Researcher: The target is a putative toxin from Nocardia farcinica.

Target sequence: MQAKESFVGDSGKRRIPDDIDHGQSRLIEVKNVREQRLTEQIADDLSYCEDRGYEFVLITDDNTIIHHSLQALIDQGRIKHVKMDLQS

Starting minibinder: MANIDYSKLTPEQKERVAKRFVELGVIKTVEEALVFVTDMAAQLADNPDFTEEEFAAKHPKSAAFMKKHPGLATFEDLVFDFKFLVFQVLKEDQ

Predicted starting complex, target first:
């Protein structure tokens, strides 16, 4: 079992995203939640990616409600939103 | 988003923040957004530890706007979105 890579975000907090793939220049967060807001964690992940030219992939359940501030970032192409069936 | 001195935001920076507030879909007009951005910057520069009620009492123009649009976002969302947008604008100006 490999330890996940961490970084210190612009907030000053240590963040441990679900995956950082330096070979593909990609950060992946998986959120299996009913509602997902633009949070400090997501803002830190976004800054990490934009500083490095990385793709930020946010994976949620098909039914997750995306709050408007986060949806705006997705619509701007700053976050790639991928829906998956995370329910069995 | 720590260590921002909100008292040092220029009028041009506040206008950029206001325009982005409209782009986020939180506030409908740049004019209303600019009132909110101005009031929130002043509040955070003076005292970052405040409630929605304290903010509304001290900032009547913003309070009037907030009553018009009570279902768009929580006050906590508005505060976070403000800080996020200010940080982005400041980072661009580095």
């Amino acid at each position: 079992m490999q330890a996940k890579e961490s970084f210190v975000g612009d907030s000053g907090k240590r963040r441990i995203p679900d995956d950082i793939d330096h070979g593909q220049s990609r950060l992946i967060e998986v959120k299996n939640v009913r509602e997902q807001r633009l949070t400090e964690q997501i803002a830190d992940d976004l800054s990490y990616c934009e500083d490095r030219g990385y793709e930020f992939v946010l994976i949620t359940d098909d039914n997750t409600i995306i709050h408007h501030s986060l949806q705006a970032l997705i619509d701007q192409g700053r976050i790639k939103h991928v829906k998956m069936d995370l329910q069995s | 988003m720590a260590n921002i001195d909100y008292s040092k935001l220029t009028p041009e920076q506040k206008e950029r923040v206001a325009k982005r507030f409209v782009e986020l879909g939180v506030i409908k007009t740049v004019e209303e957004a600019l009132v909110f951005v101005t009031d929130m910057a002043a509040q955070l520069a003076d005292n970052p530890d405040f409630t929605e009620e304290e903010f509304a009492a001290k900032h009547p123009k913003s309070a009037a706007f907030m009553k018009k649009h009570p279902g768009l976002a929580t006050f906590e969302d508005l505060v976070f979105d403000f800080k996020f947008l200010v940080f982005q604008v400041l980072k661009e100006d580095q």

Modeller: All structures and effects on binding discussed here are computational predictions, not laboratory measurements.

Researcher: What does the binder mutation A2K do?

Modeller: It ranks about the same, so the starting design remains the template, the best design so far. Alanine and lysine at this loop position both merely graze target D10, and the added charge forms no salt bridge.

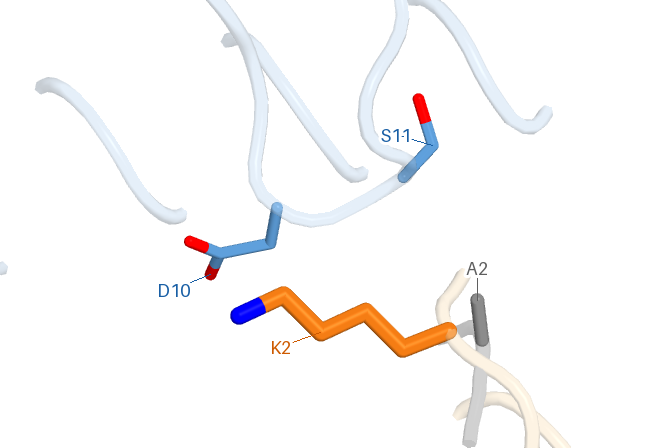
A2K near target D10 and S11, with the old side chain gray, the new one orange and target residues blue. Only one of the repeated predictions is pictured each time, with dashes for its possible hydrogen bonds; some don't hold up in repeat predictions, and the text doesn't count them.

Researcher: And H69N+A73Y?

Modeller: Predicted affinity is essentially unchanged, and neither loop mutation is kept. Binder position 69 has no lasting target contact either way. Y73 rests against target H68 and S69, where alanine only brushed H68, but binder V26 loses its contact with H68. Gain and loss may cancel.

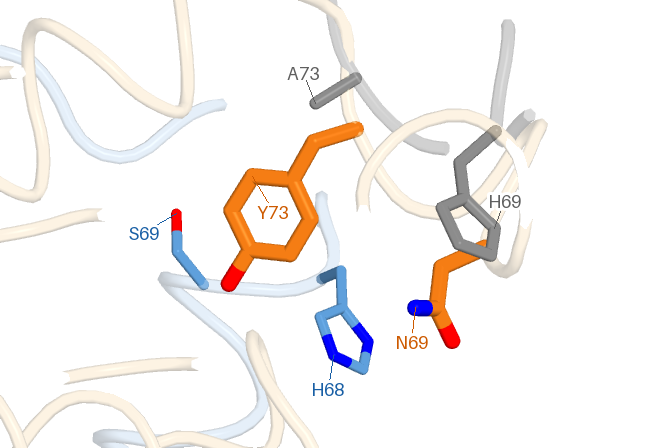
H69N+A73Y, with target H68 and S69.

Researcher: How does F87K fare?

Modeller: Computed binding holds level, and the template stays. F87, in binder helix 5, lies against target D10, whereas lysine finds no steady partner. Binder K91 gains a hydrogen bond to target S47, perhaps compensating.

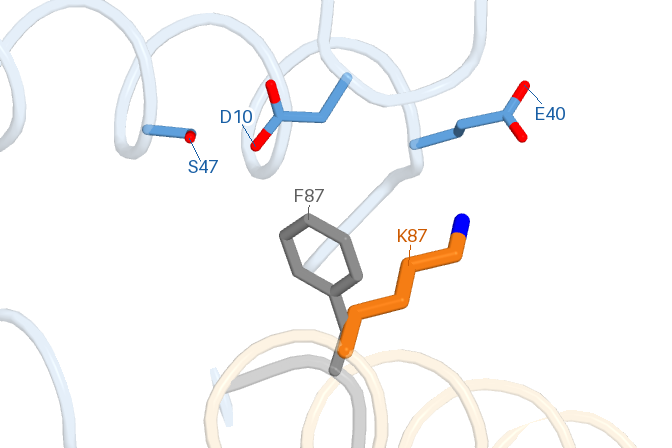
F87K, with target D10, E40 and S47.

Researcher: What about F84H, in the same helix?

Modeller: It is predicted to destabilize the complex severely, so F84 stays. Phenylalanine sits against target L38, A43, L46 and L73, while the histidine variant cannot be placed reliably. This hydrophobic patch probably offers little in return for stripping water from a polar ring.

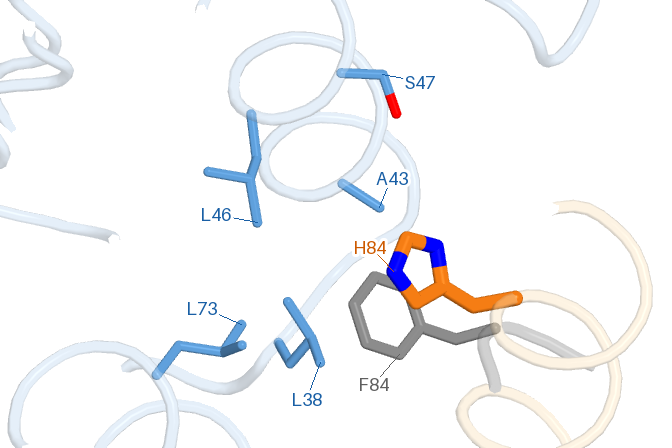
F84H among target L38, A43, L46, S47 and L73.

Researcher: And F80H, one turn away?

Modeller: It ranks far worse and is dropped. F80 covers target L38, T39 and E40; with histidine, the binding arrangement becomes uncertain. The larger, nonpolar phenyl ring seems better suited to that surface.

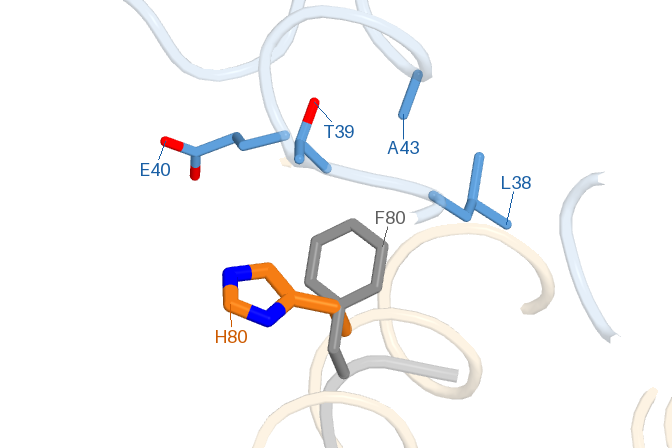
F80H beside target L38, T39, E40 and A43.

Researcher: What happens with V26Q+K91L?

Modeller: Computed binding goes down sharply, and the template is unchanged. The binder's loop residue V26 contacts target H68, and K91 in helix 5 forms salt bridges with target D10 and D51. The variant has no dependable pose. Leucine cannot form those bridges, a plausible cause, but the polar glutamine could also contribute.

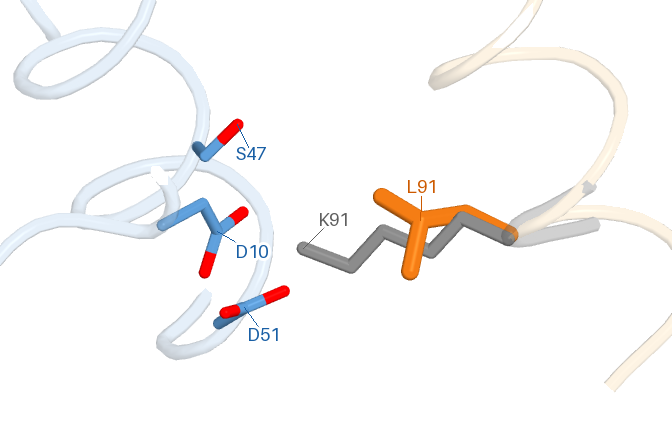
K91L laid onto the template's pose, with target D10, S47 and D51.

Researcher: What happens with L24M+V26L?

Modeller: The pair is predicted to boost binding greatly and becomes the template. In binder helix 1, L24 only skims target H68, S69 and A72, whereas M24 settles against S69, A72 and L73. Binder position 26 shifts its contact from target H68 to S69, and the backbone of binder G25 gains a hydrogen bond to H68. Flexible methionine may fit this target helix more closely, though the trial cannot apportion credit.

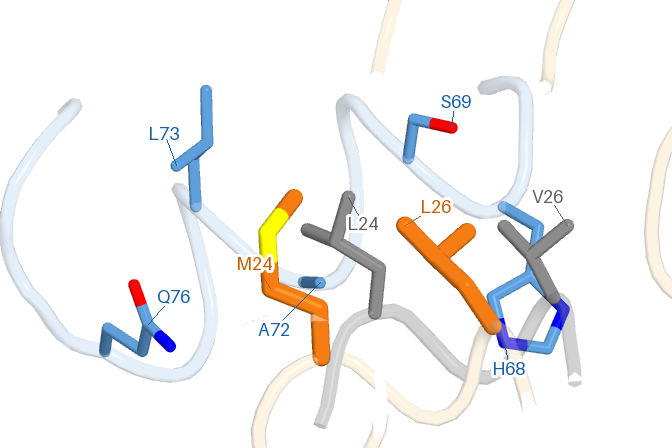
L24M+V26L, with target H68, S69, A72, L73 and Q76.

Researcher: How does A2P+L26H compare?

Modeller: Predicted affinity is much lower, so both are discarded. Proline, like alanine, hardly reaches target D10. H26 trades leucine's contact with target S69 for packing and a hydrogen bond with H68. Meanwhile binder G25 loses its bond to H68, and binder F84 loses target L46. Those losses may outweigh the new bond, but either mutation could be responsible.

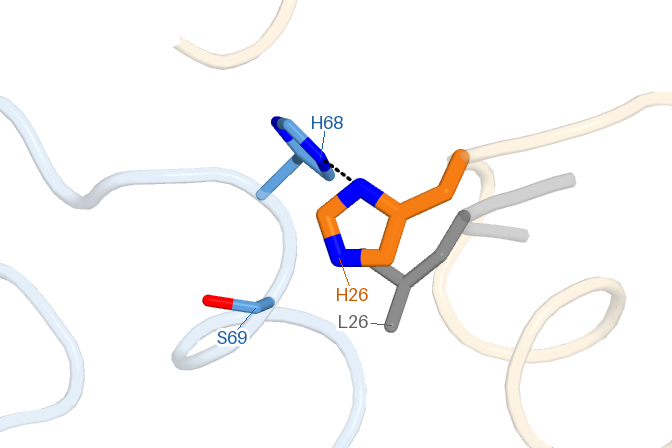
L26H beside target H68 and S69.

Researcher: What does Q88E do?

Modeller: It ranks better and is carried forward. In helix 5, glutamine's hydrogen bond to target R78 becomes a salt bridge, and binder K91 gains a hydrogen bond to target S47. The glutamate also lies near the target's negative E50, but the gains apparently outweigh that repulsion.

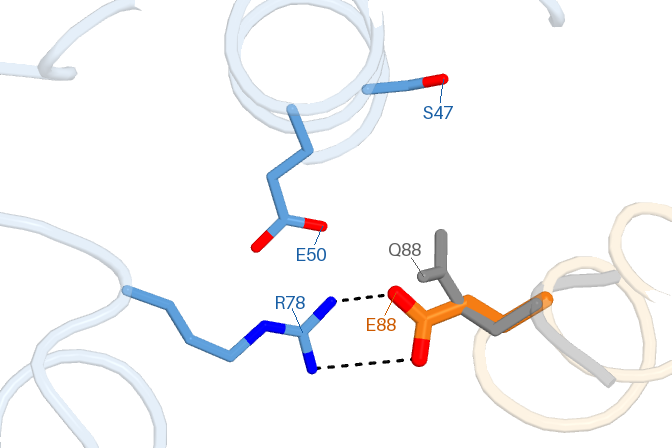
Q88E, with target S47, E50 and R78.

Researcher: And D81A?

Modeller: Computed binding goes up, making this the template. D81 in helix 5 hydrogen-bonds to target S69, which alanine scarcely contacts. Binder D77 takes over, leaving its salt bridge with target R37 to bond with the side chain and backbone of S69. Binder A73 now leans on target H68, while binder G25 loses its bond there. Removing one carboxylate may let its neighbour engage S69 more favorably.

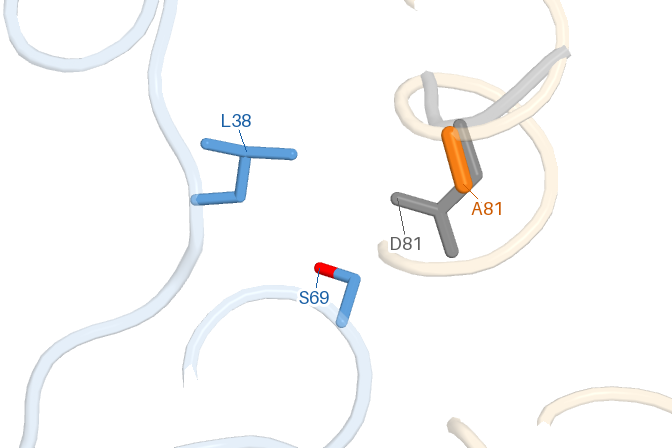
D81A near target L38 and S69.

Researcher: What is the effect of M24S?

Modeller: It is predicted to diminish binding heavily, so M24 stays. Methionine spans target S69, A72 and L73, whereas the serine variant yields no trustworthy arrangement. Serine is probably too short and polar to cover that surface.

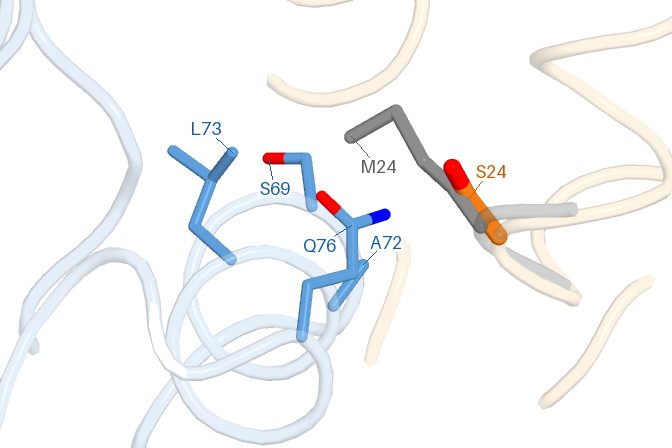
M24S, with target S69, A72, L73 and Q76.

Researcher: And M24H+F87Y?

Modeller: That pair ranks far worse and is not kept. In the template, M24 meets the target helix around A72 and F87 meets target D10. The variant's placement is too uncertain for contacts to explain the result. A polar residue at 24 is a reasonable suspect given M24S, but F87Y is not tested alone.

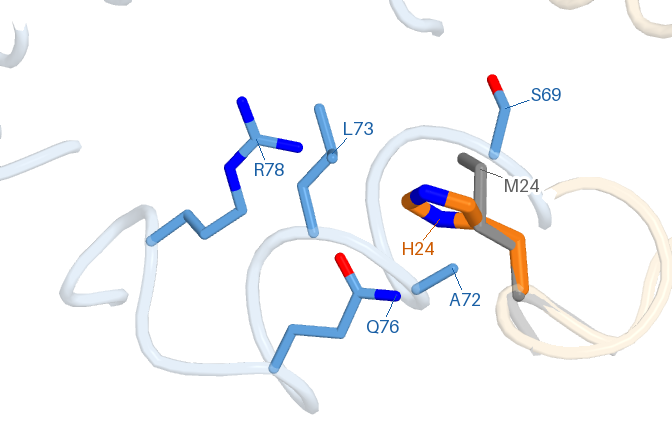
M24H laid onto the template's pose, with target S69, A72, L73, Q76 and R78.

Researcher: How about E88Y?

Modeller: Predicted affinity is far lower, and E88 is retained. Glutamate pairs with target R78, while no reliable pose emerges with tyrosine. Lost charge may be only part of the cause: neutral glutamine also engages R78, so the ring's bulk may matter too.

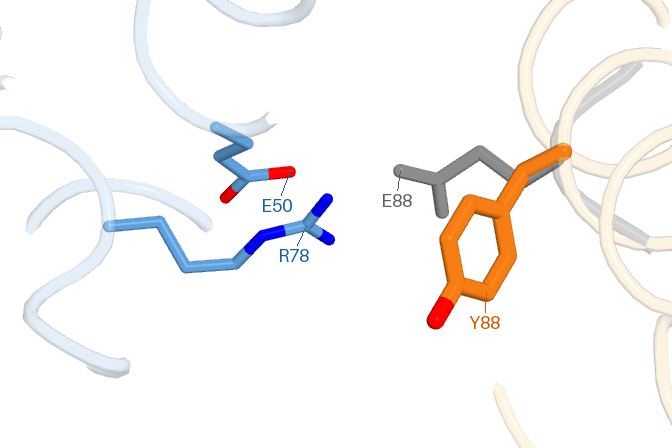
E88Y laid onto the template's pose, with target E50 and R78.

Researcher: What does F80L give?

Modeller: Computed binding goes down steeply, so F80 stays. Phenylalanine now stretches across target L38, T39, E40 and A43, while leucine contacts R37 instead. Together with F80H, this suggests that neither hydrophobicity nor a ring suffices, and that the site favors a broad nonpolar face.

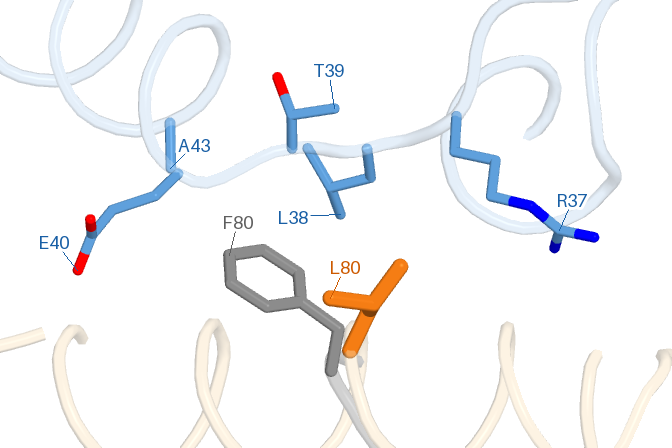
F80L, with target R37, L38, T39, E40 and A43.

Researcher: And M1H+M24Y?

Modeller: The pair is predicted to destabilize the complex substantially and is rejected. Binder position 1 makes only glancing contacts before and after. Y24 keeps methionine's contacts with target S69, A72 and L73 and adds Q76, yet binder K91 loses its salt bridge to target D10 and its hydrogen bond to S47. The bulkier ring might shift the binder, although M1H could also be involved.

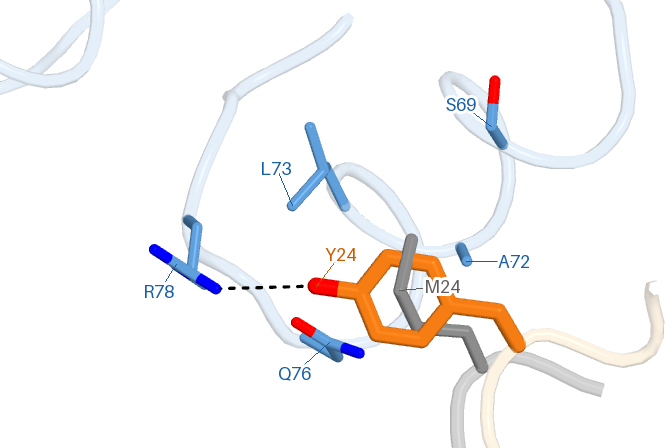
M24Y, with target S69, A72, L73, Q76 and R78.

Researcher: What about E76R?

Modeller: It ranks worse, leaving the template as it is. E76 in helix 5 lies against target R37 and forms a salt bridge with it. Arginine preserves the contact but brings positive charges together, which likely explains the decline.

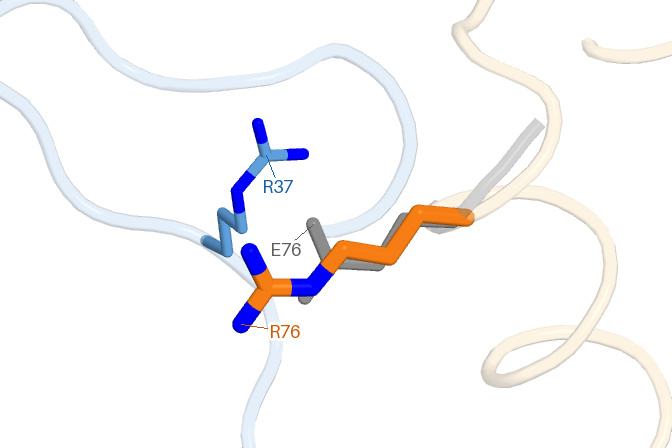
E76R beside target R37.

Researcher: Which design is best overall?

Modeller: The one carrying L24M+V26L+D81A+Q88E, which ranks far better than the start and has a confidently predicted interface.

Its sequence: MANIDYSKLTPEQKERVAKRFVEMGLIKTVEEALVFVTDMAAQLADNPDFTEEEFAAKHPKSAAFMKKHPGLATFEDLVFAFKFLVFEVLKEDQ

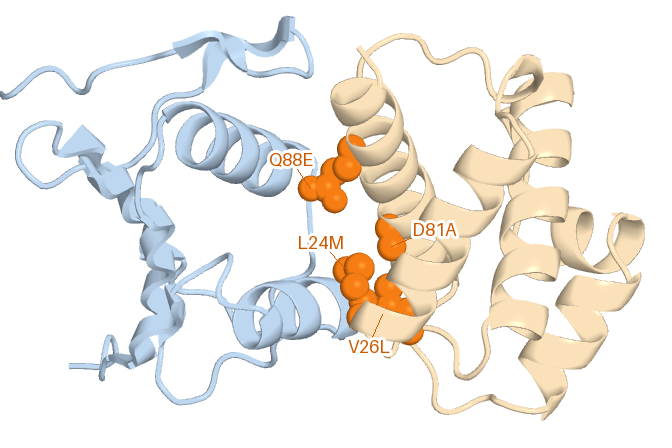
The final complex, with the target pale blue, the binder pale orange and side chains that differ from the start as orange spheres.

Researcher: What does this target want from a binder?

Modeller: The predictions favor a nonpolar centre, with binder F80 over target L38, T39, E40 and A43, and binder F84 against L38, A43, L46 and L73. Alongside, they favor flexible, hydrophobic M24 and aliphatic L26, adopted together, on the target helix running from H68 to L73. A small alanine at binder position 81 appears to let D77 hydrogen-bond with target S69.

Around that centre, they favor complementary charges: binder E76 and E88 opposite target R37 and R78, and binder K91 opposite target D10 and D51, although K91 is never mutated alone. Binder positions 2 and 87 tolerate lysine without benefit.

They disfavor histidine at binder 80 or 84, leucine at 80, serine at 24, tyrosine at 88 and a positive charge at 76. Rings at 24 and polar side chains at 26 also look unfavorable, but that evidence comes only from paired mutations.